Q: A helix methionine, flanked by tyrosine and lysine, marks this site on bacterial acyl-coenzyme A thioesterase THEM4.

The target, possibly a single domain, is: MNKKFHKNCFVCGKHSKNGLKLNFILHNNNTLSGEFKISKDYQGYDGILHGGIITAILDSSMIHLFYMKDGIELKTAKLNMRFIKPVPVEEPITIKAVACSDIRHFYKAKSRIICCDTIFAEAEGYFRK

The starting nanobody is: EVQLVESGGGLVQTGDSLRLSCAASGSISGINNMAWFRQAPGKQRELVARVYSDGETYYADFAKVRFTISRDTAKQTVYLQMSSLRPEDTAVYYCAVQQGNTLYWGQGTQVTVSS

Here is the predicted structure of the unmutated complex.
Amino acid sequence: MNKKFHKNCFVCGKHSKNGLKLNFILHNNNTLSGEFKISKDYQGYDGILHGGIITAILDSSMIHLFYMKDGIELKTAKLNMRFIKPVPVEEPITIKAVACSDIRHFYKAKSRIICCDTIFAEAEGYFRK
Amino acid sequence: EVQLVESGGGLVQTGDSLRLSCAASGSISGINNMAWFRQAPGKQRELVARVYSDGETYYADFAKVRFTISRDTAKQTVYLQMSSLRPEDTAVYYCAVQQGNTLYWGQGTQVTVSS
């Protein structure tokens, strides 16, 4: 059963040449987090992390949450994104994902980018097998 | 890479106790948590219990009273003490270890609880 989960993933894969190589840690069997400093190579506007990269990071955090929590590999069905403040590159940020109650045929989670103790972006995701 | 070997499964009677062991070897630095999952015939795999590197534990509701997870950090071995076993506990029990973004799995050990 030792599959190479997401080894080549753009966000978390150790073997992705140009990937972000983010590592997430499970807490309390319901919360997954990581602290990172994202290179300016992933900026959109000067000094500001690209919105597409934010989306990829939050999506990956929720996928990993269910993988680490429940041992299941899910696919994203729907993402609702909110971009609240411009996320800085080259500064420490925290990503935090939390599992929610399941809805019908979906696993549901929320994830946030936190910087300076303030929420800068958040996602609500719906996932299926 | 982490290799996991479970042991301690077997056939027991309702009400018996059983202790499972899982030894981790290979590149074992940076393990965040170790866990036991189980899968009964025709059912989805489910978490039983987890222990973190700081000693904190988590148990599924069905396991809170009857099962105890523990870890020998020096040996990087995780144990599952199961007591008051019931036929519903019949399953293959899998050890799992989180290291970075990877969840490593053992091959499983069969636990069968007869009526």

How are swaps in the nanobody judged?

A: Both the structures and the changes in binding are computed, not measured. Each step is compared with the working design, the best so far. Numbering runs sequentially along each chain, without an antibody scheme.

Q: In CDR3, Thr102 only grazes that methionine, target Met68. What does p.Thr102Glu do?

A: It comes out ahead in the prediction and is kept. Glu102 lies against target Lys4 and Phe5 and hydrogen-bonds to the latter's backbone. Its greater reach and negative charge probably suit this lysine-rich loop.

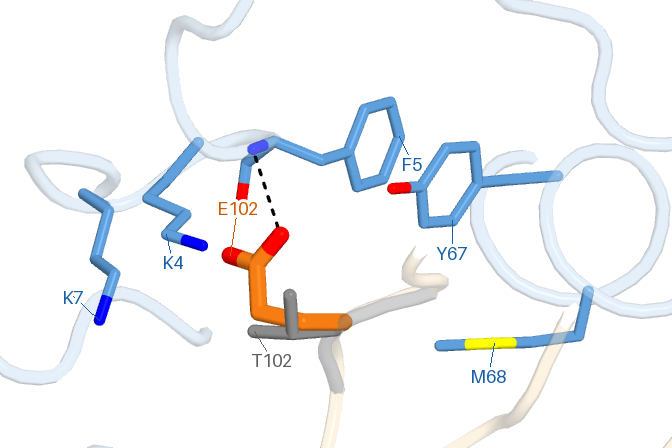
The p.Thr102Glu swap near target Lys4 and Phe5, with the old side chain gray, the new orange and target residues blue. Throughout, dashed lines are the polar contacts of just the one model drawn; the text follows the consensus of the predictions, so the two can differ.

Q: CDR1's Asn33 brushes target Leu26. In CDR2, Tyr52 meets target His27 and the Asn28 and Asn29 backbones, while Glu56 has no steady partner. What about p.Asn33Tyr/p.Tyr52Phe/p.Glu56Asn?

A: Computed binding goes up, and all three join the working design. Tyr33 covers target Leu26 and hydrogen-bonds to target Met68's backbone, Phe52 spans target Leu26 through Asn28, and Asn56 touches target Asn28. Burying the leucine under aromatic rings may help, though this step isolates no swap.

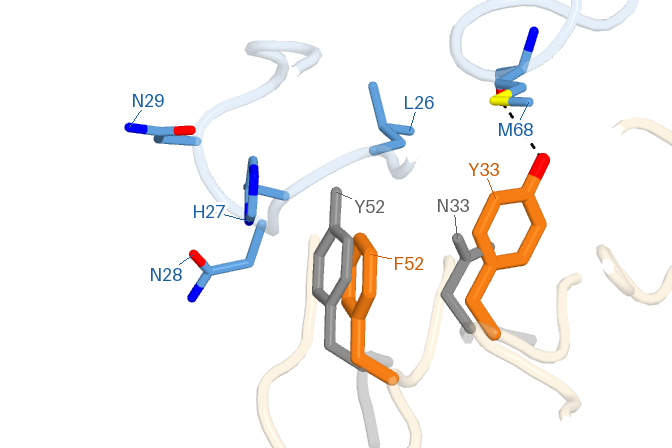
The p.Asn33Tyr/p.Tyr52Phe swaps near target Leu26, His27 and Met68.

Q: CDR3's Asn101 hydrogen-bonds to target Asn23 and the Cys12, Leu22 and Phe24 backbones. Glu102 holds target Phe5, and Tyr104 bonds to target Lys4. How does p.Asn101Phe/p.Glu102Arg/p.Tyr104Asp fare?

A: It is predicted to bind far more weakly. Those hydrogen bonds disappear, and Arg102 sits near target Lys14, where like charges plausibly repel.

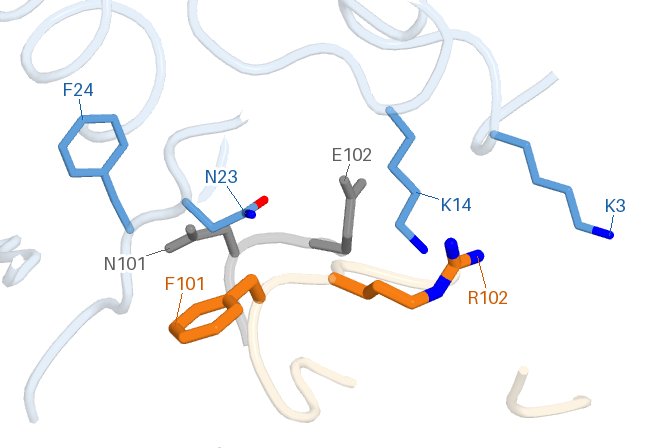
The p.Asn101Phe/p.Glu102Arg swaps near target Lys14, Asn23 and Phe24, with the old binder laid onto the new pose.

Q: And p.Glu102Thr alone, reverting the residue beside target Lys4 and Phe5?

A: Computed binding drops sharply. Threonine again just grazes target Met68, apparently too short to reach the loop.

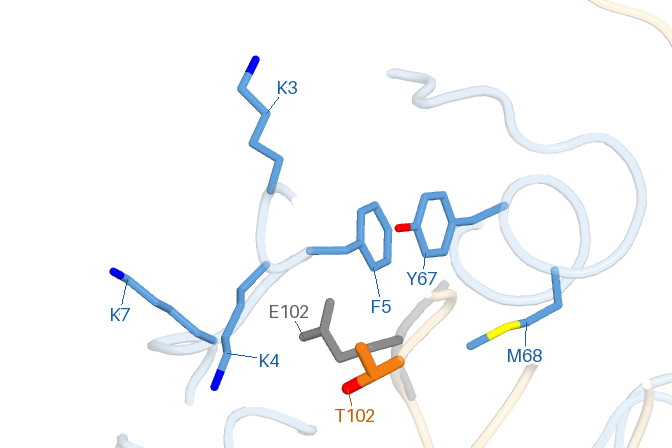
The p.Glu102Thr swap near target Lys4, Phe5 and Met68.

Q: What of p.Tyr33Ile/p.Asn101Glu/p.Tyr104Ser, where the old residues touch target Leu26, Asn23 and Lys4, respectively?

A: It is much less likely to bind, by the model. No reliable arrangement of the complex emerges, so contacts cannot explain the result.

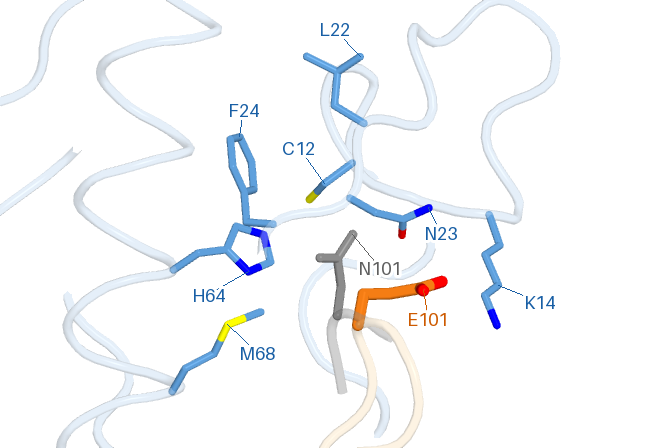
The p.Asn101Glu swap near target Asn23 and Phe24, with the variant laid onto the earlier design's pose.

Q: Suppose p.Asn101Gly removes the side chain bonding to the target's Asn23 and nearby backbone?

A: The prediction is about level, so Asn101 stays. Glycine makes only glancing contact, and Glu102 loses its hold too. New hydrogen bonds from framework Gln44 and Arg45 to target Tyr107 and Gly71 may compensate.

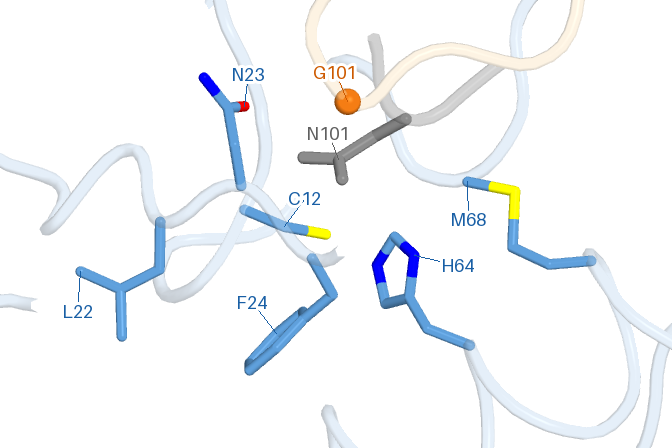
The p.Asn101Gly swap near target Asn23, Phe24 and Met68.

Q: CDR1's Asn32 rests on target Ile25 and hydrogen-bonds to target Leu26's backbone. What follows from p.Asn32Asp?

A: It is computed to be strongly unfavorable. Asp32 loses the bond and hardly reaches target Ile25. The backbone may need a hydrogen-bond donor, which an amide offers and a carboxylate lacks.

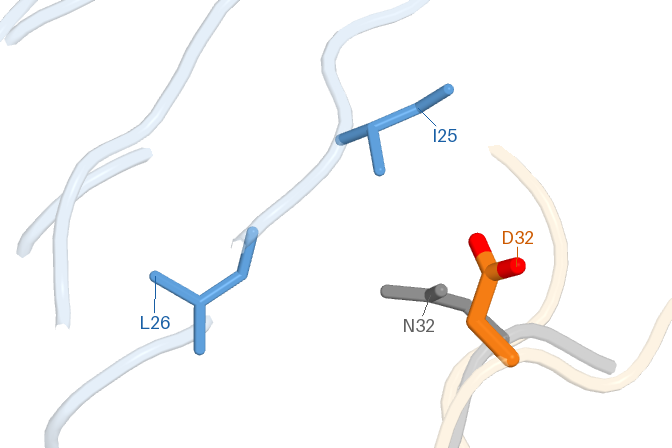
The p.Asn32Asp swap near target Ile25 and Leu26.

Q: In CDR2, Phe52 and Asn56 both touch target Asn28, and Tyr58 hydrogen-bonds to target Asn30. How about p.Phe52Tyr/p.Asn56Phe/p.Tyr58Phe?

A: That comes out far behind in the prediction. Tyr52 bonds to target His27's backbone but leaves target Leu26, Phe56 still meets target Asn28, and Phe58 keeps its contact without the hydrogen bond. Either loss could matter.

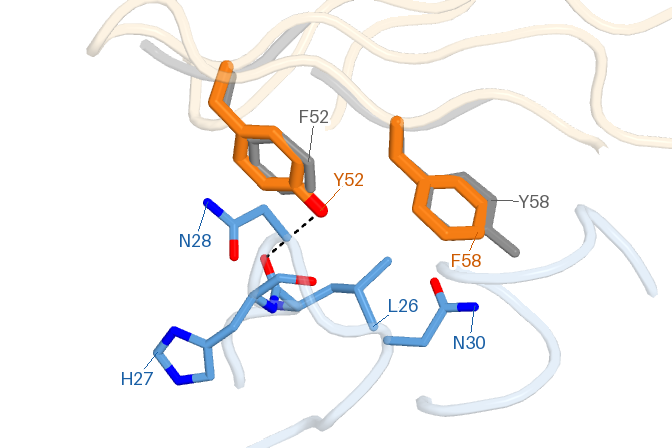
The p.Phe52Tyr/p.Tyr58Phe swaps near target Leu26, His27 and Asn30.

Q: With Tyr33 and Phe52 on target Leu26, and Glu102 on target Phe5, what does p.Tyr33Asn/p.Phe52Tyr/p.Glu102Thr do?

A: Computed binding falls steeply. Those contacts fade or vanish, and binder Arg50 returns to its starting partners, target Asn29 and Met68, which seems poor compensation.

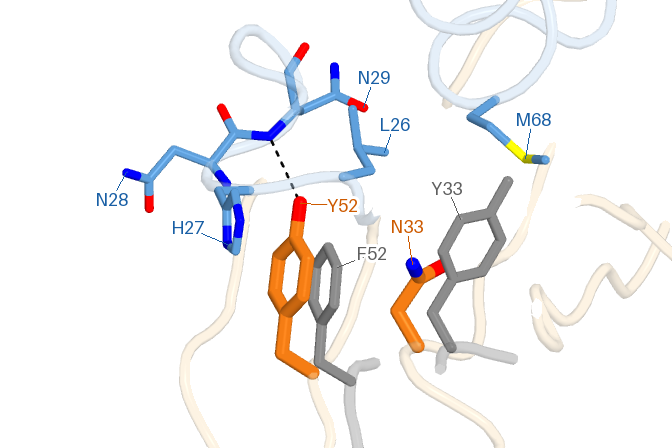
The p.Tyr33Asn/p.Phe52Tyr swaps near target Leu26, Asn29 and Met68.

Q: CDR3's Gly100 skims target Phe24 and Met68. What if it changes along with Tyr33 and Asn101, partners of target Leu26 and Asn23, in p.Tyr33Val/p.Gly100Trp/p.Asn101Leu?

A: By the model, binding is far less likely, and the binder has no dependable placement. Crowding by tryptophan or loss of the tyrosine ring are only guesses.

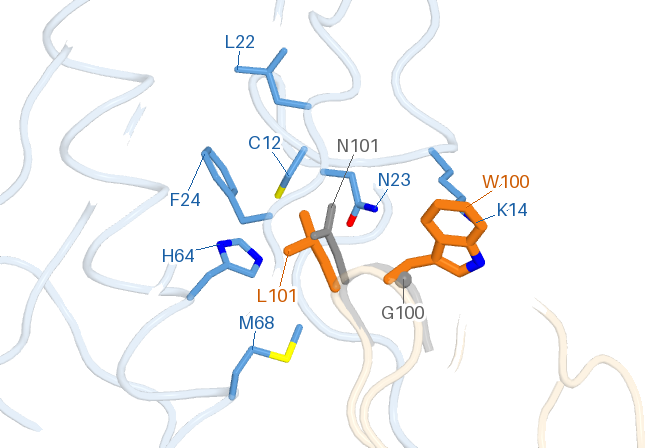
The p.Gly100Trp/p.Asn101Leu swaps near target Asn23, Phe24 and Met68.

Q: And p.Tyr33Ala/p.Phe52Tyr/p.Tyr104Phe, changing both rings on target Leu26 and the one bonded to target Lys4?

A: Predicted binding is much weaker. Ala33 has no steady contact, and Phe104 merely brushes target Asn2. Tyr52 gains hydrogen bonds to target His27 and Asn30, but these probably cannot make up for uncovering the leucine.

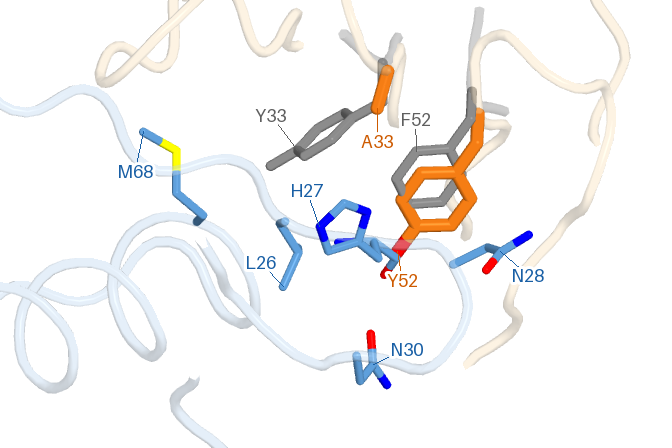
The p.Tyr33Ala/p.Phe52Tyr swaps near target Leu26, His27 and Asn30.

Q: CDR2's Thr57 has no lasting target contact. What about p.Thr57Val?

A: Computed binding is essentially unchanged, and the swap is not kept. The similarly sized valine only grazes target Asn28, suggesting a peripheral position.

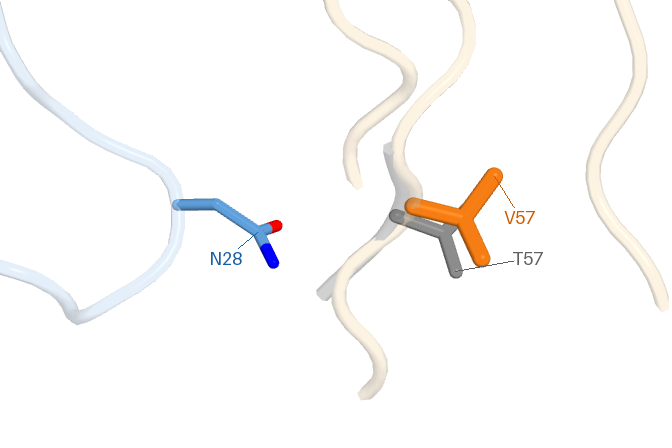
The p.Thr57Val swap near target Asn28.

Q: CDR3's Leu103 leans on target Tyr67 and hydrogen-bonds to it through its own backbone. How does p.Leu103Ile compare?

A: It comes out about even in the prediction, leaving the working design unchanged. Isoleucine preserves both interactions, as might be expected of a similar hydrophobic residue.

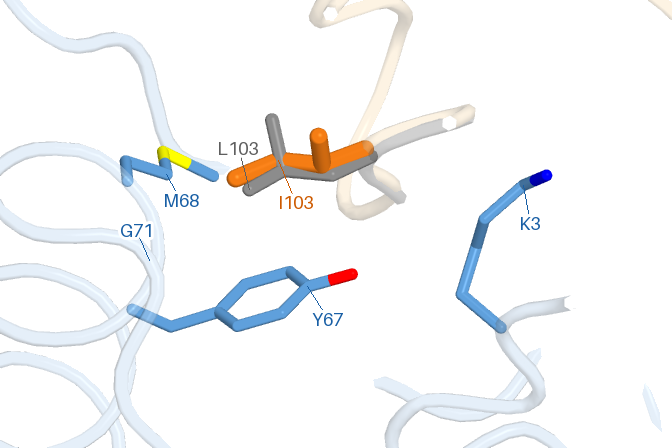
The p.Leu103Ile swap near target Tyr67 and Met68.

Q: CDR1's Ile31 has no steady partner, while Leu103 and Tyr104 meet target Tyr67 and Lys4. What does p.Ile31Asn/p.Leu103Ile/p.Tyr104Asp give?

A: It is predicted to bind more tightly and becomes the working design. Ile103 keeps target Tyr67, but neither Asn31 nor Asp104 makes steady contact, so the contacts do not explain the gain. Longer-range attraction between aspartate and the target's lysines is one possibility.

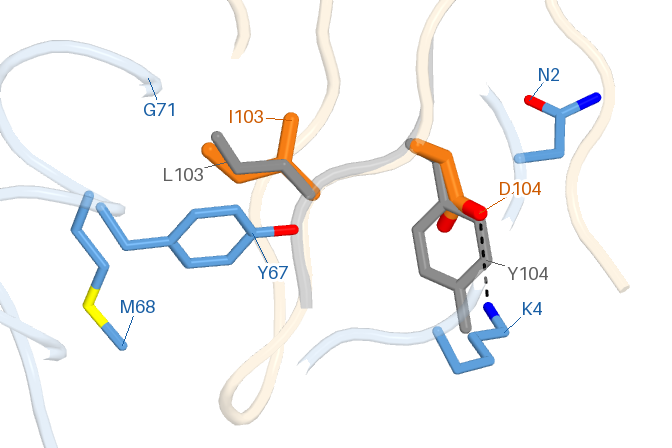
The p.Leu103Ile/p.Tyr104Asp swaps near target Lys4 and Tyr67.

Q: CDR2's Arg50 shares target Leu26 with Tyr33 and hydrogen-bonds to the target's Asn30 and Lys69 backbone. Ile103 holds target Tyr67. What about p.Tyr33Trp/p.Arg50Met/p.Ile103Pro?

A: It is computed to be highly unfavorable, with no trustworthy structure. Methionine cannot replace arginine's hydrogen bonds and proline lacks a backbone NH, so either might contribute, as might tryptophan's bulk.

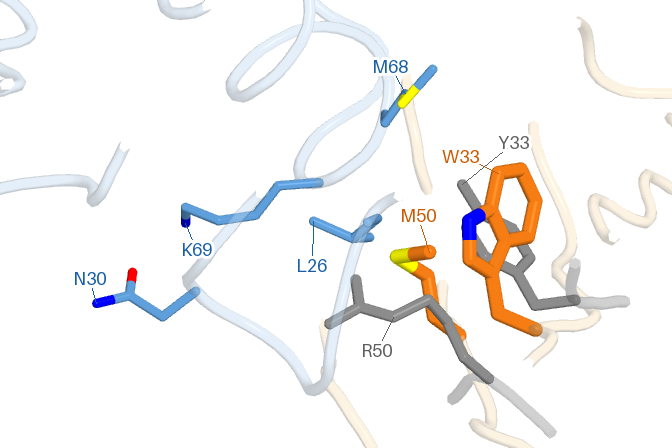
The p.Tyr33Trp/p.Arg50Met swaps near target Leu26, Asn30 and Lys69.

Q: What does p.Tyr33Met do alone, replacing the ring that bridges target Leu26 and Met68?

A: It falls far behind in the prediction. Met33 only skims both, and Ile103 loses its hydrogen bond to target Tyr67. Hydrophobicity alone seems insufficient without tyrosine's rigid ring and hydroxyl.

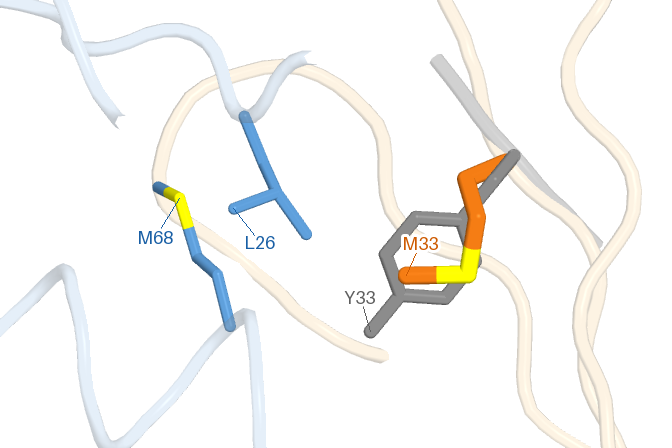
The p.Tyr33Met swap near target Leu26 and Met68.

Q: And p.Arg50Trp, at the arginine touching target Leu26, Asn30 and Lys69?

A: Computed binding goes down greatly, and the binder's placement becomes uncertain. A bulky ring probably cannot reproduce arginine's flexible reach and polar tip.

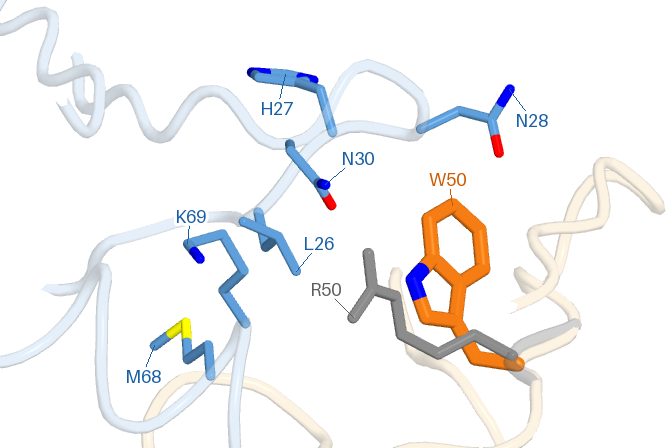
The p.Arg50Trp swap near target Leu26, Asn30 and Lys69, with the variant laid onto the earlier design's pose.

Q: Which design is best overall?

A: The one carrying p.Ile31Asn/p.Asn33Tyr/p.Tyr52Phe/p.Glu56Asn/p.Thr102Glu/p.Leu103Ile/p.Tyr104Asp. It is predicted to bind far more tightly than the start, with a confidently modelled interface.

Its sequence is: EVQLVESGGGLVQTGDSLRLSCAASGSISGNNYMAWFRQAPGKQRELVARVFSDGNTYYADFAKVRFTISRDTAKQTVYLQMSSLRPEDTAVYYCAVQQGNEIDWGQGTQVTVSS

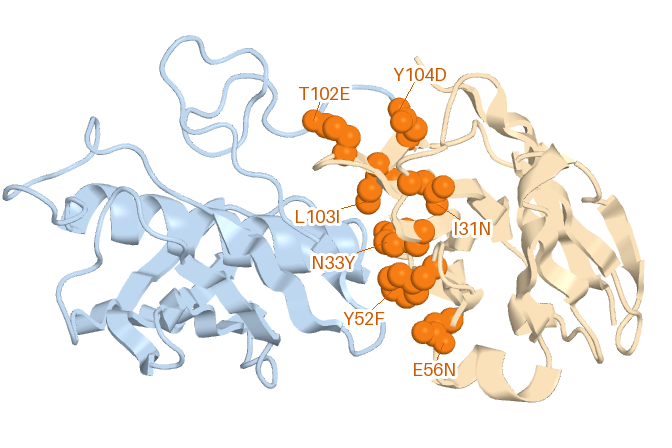
The final complex, with the target pale blue, the binder pale orange and side chains that differ from the start as orange spheres.

Q: What does this target want from a binder?

A: The predictions favor surrounding target Leu26 with binder Tyr33, Arg50 and Phe52, the first two also hydrogen-bonding to the target helix's backbone. They favor a neutral amide at binder position 32, glutamate at 102 toward the lysine-rich loop, and leucine or isoleucine at 103 against target Tyr67. Framework Phe37, Arg45, Tyr94 and Trp105 add contacts around target Met1, Asp70 and Gly71, though no swap tests them.

Binder position 57 tolerates valine and 101 tolerates glycine, while larger residues at 101 appear only in unfavorable combinations. The predictions argue against aspartate at 32, threonine at 102, tryptophan at 50, and giving up the tyrosine at 33.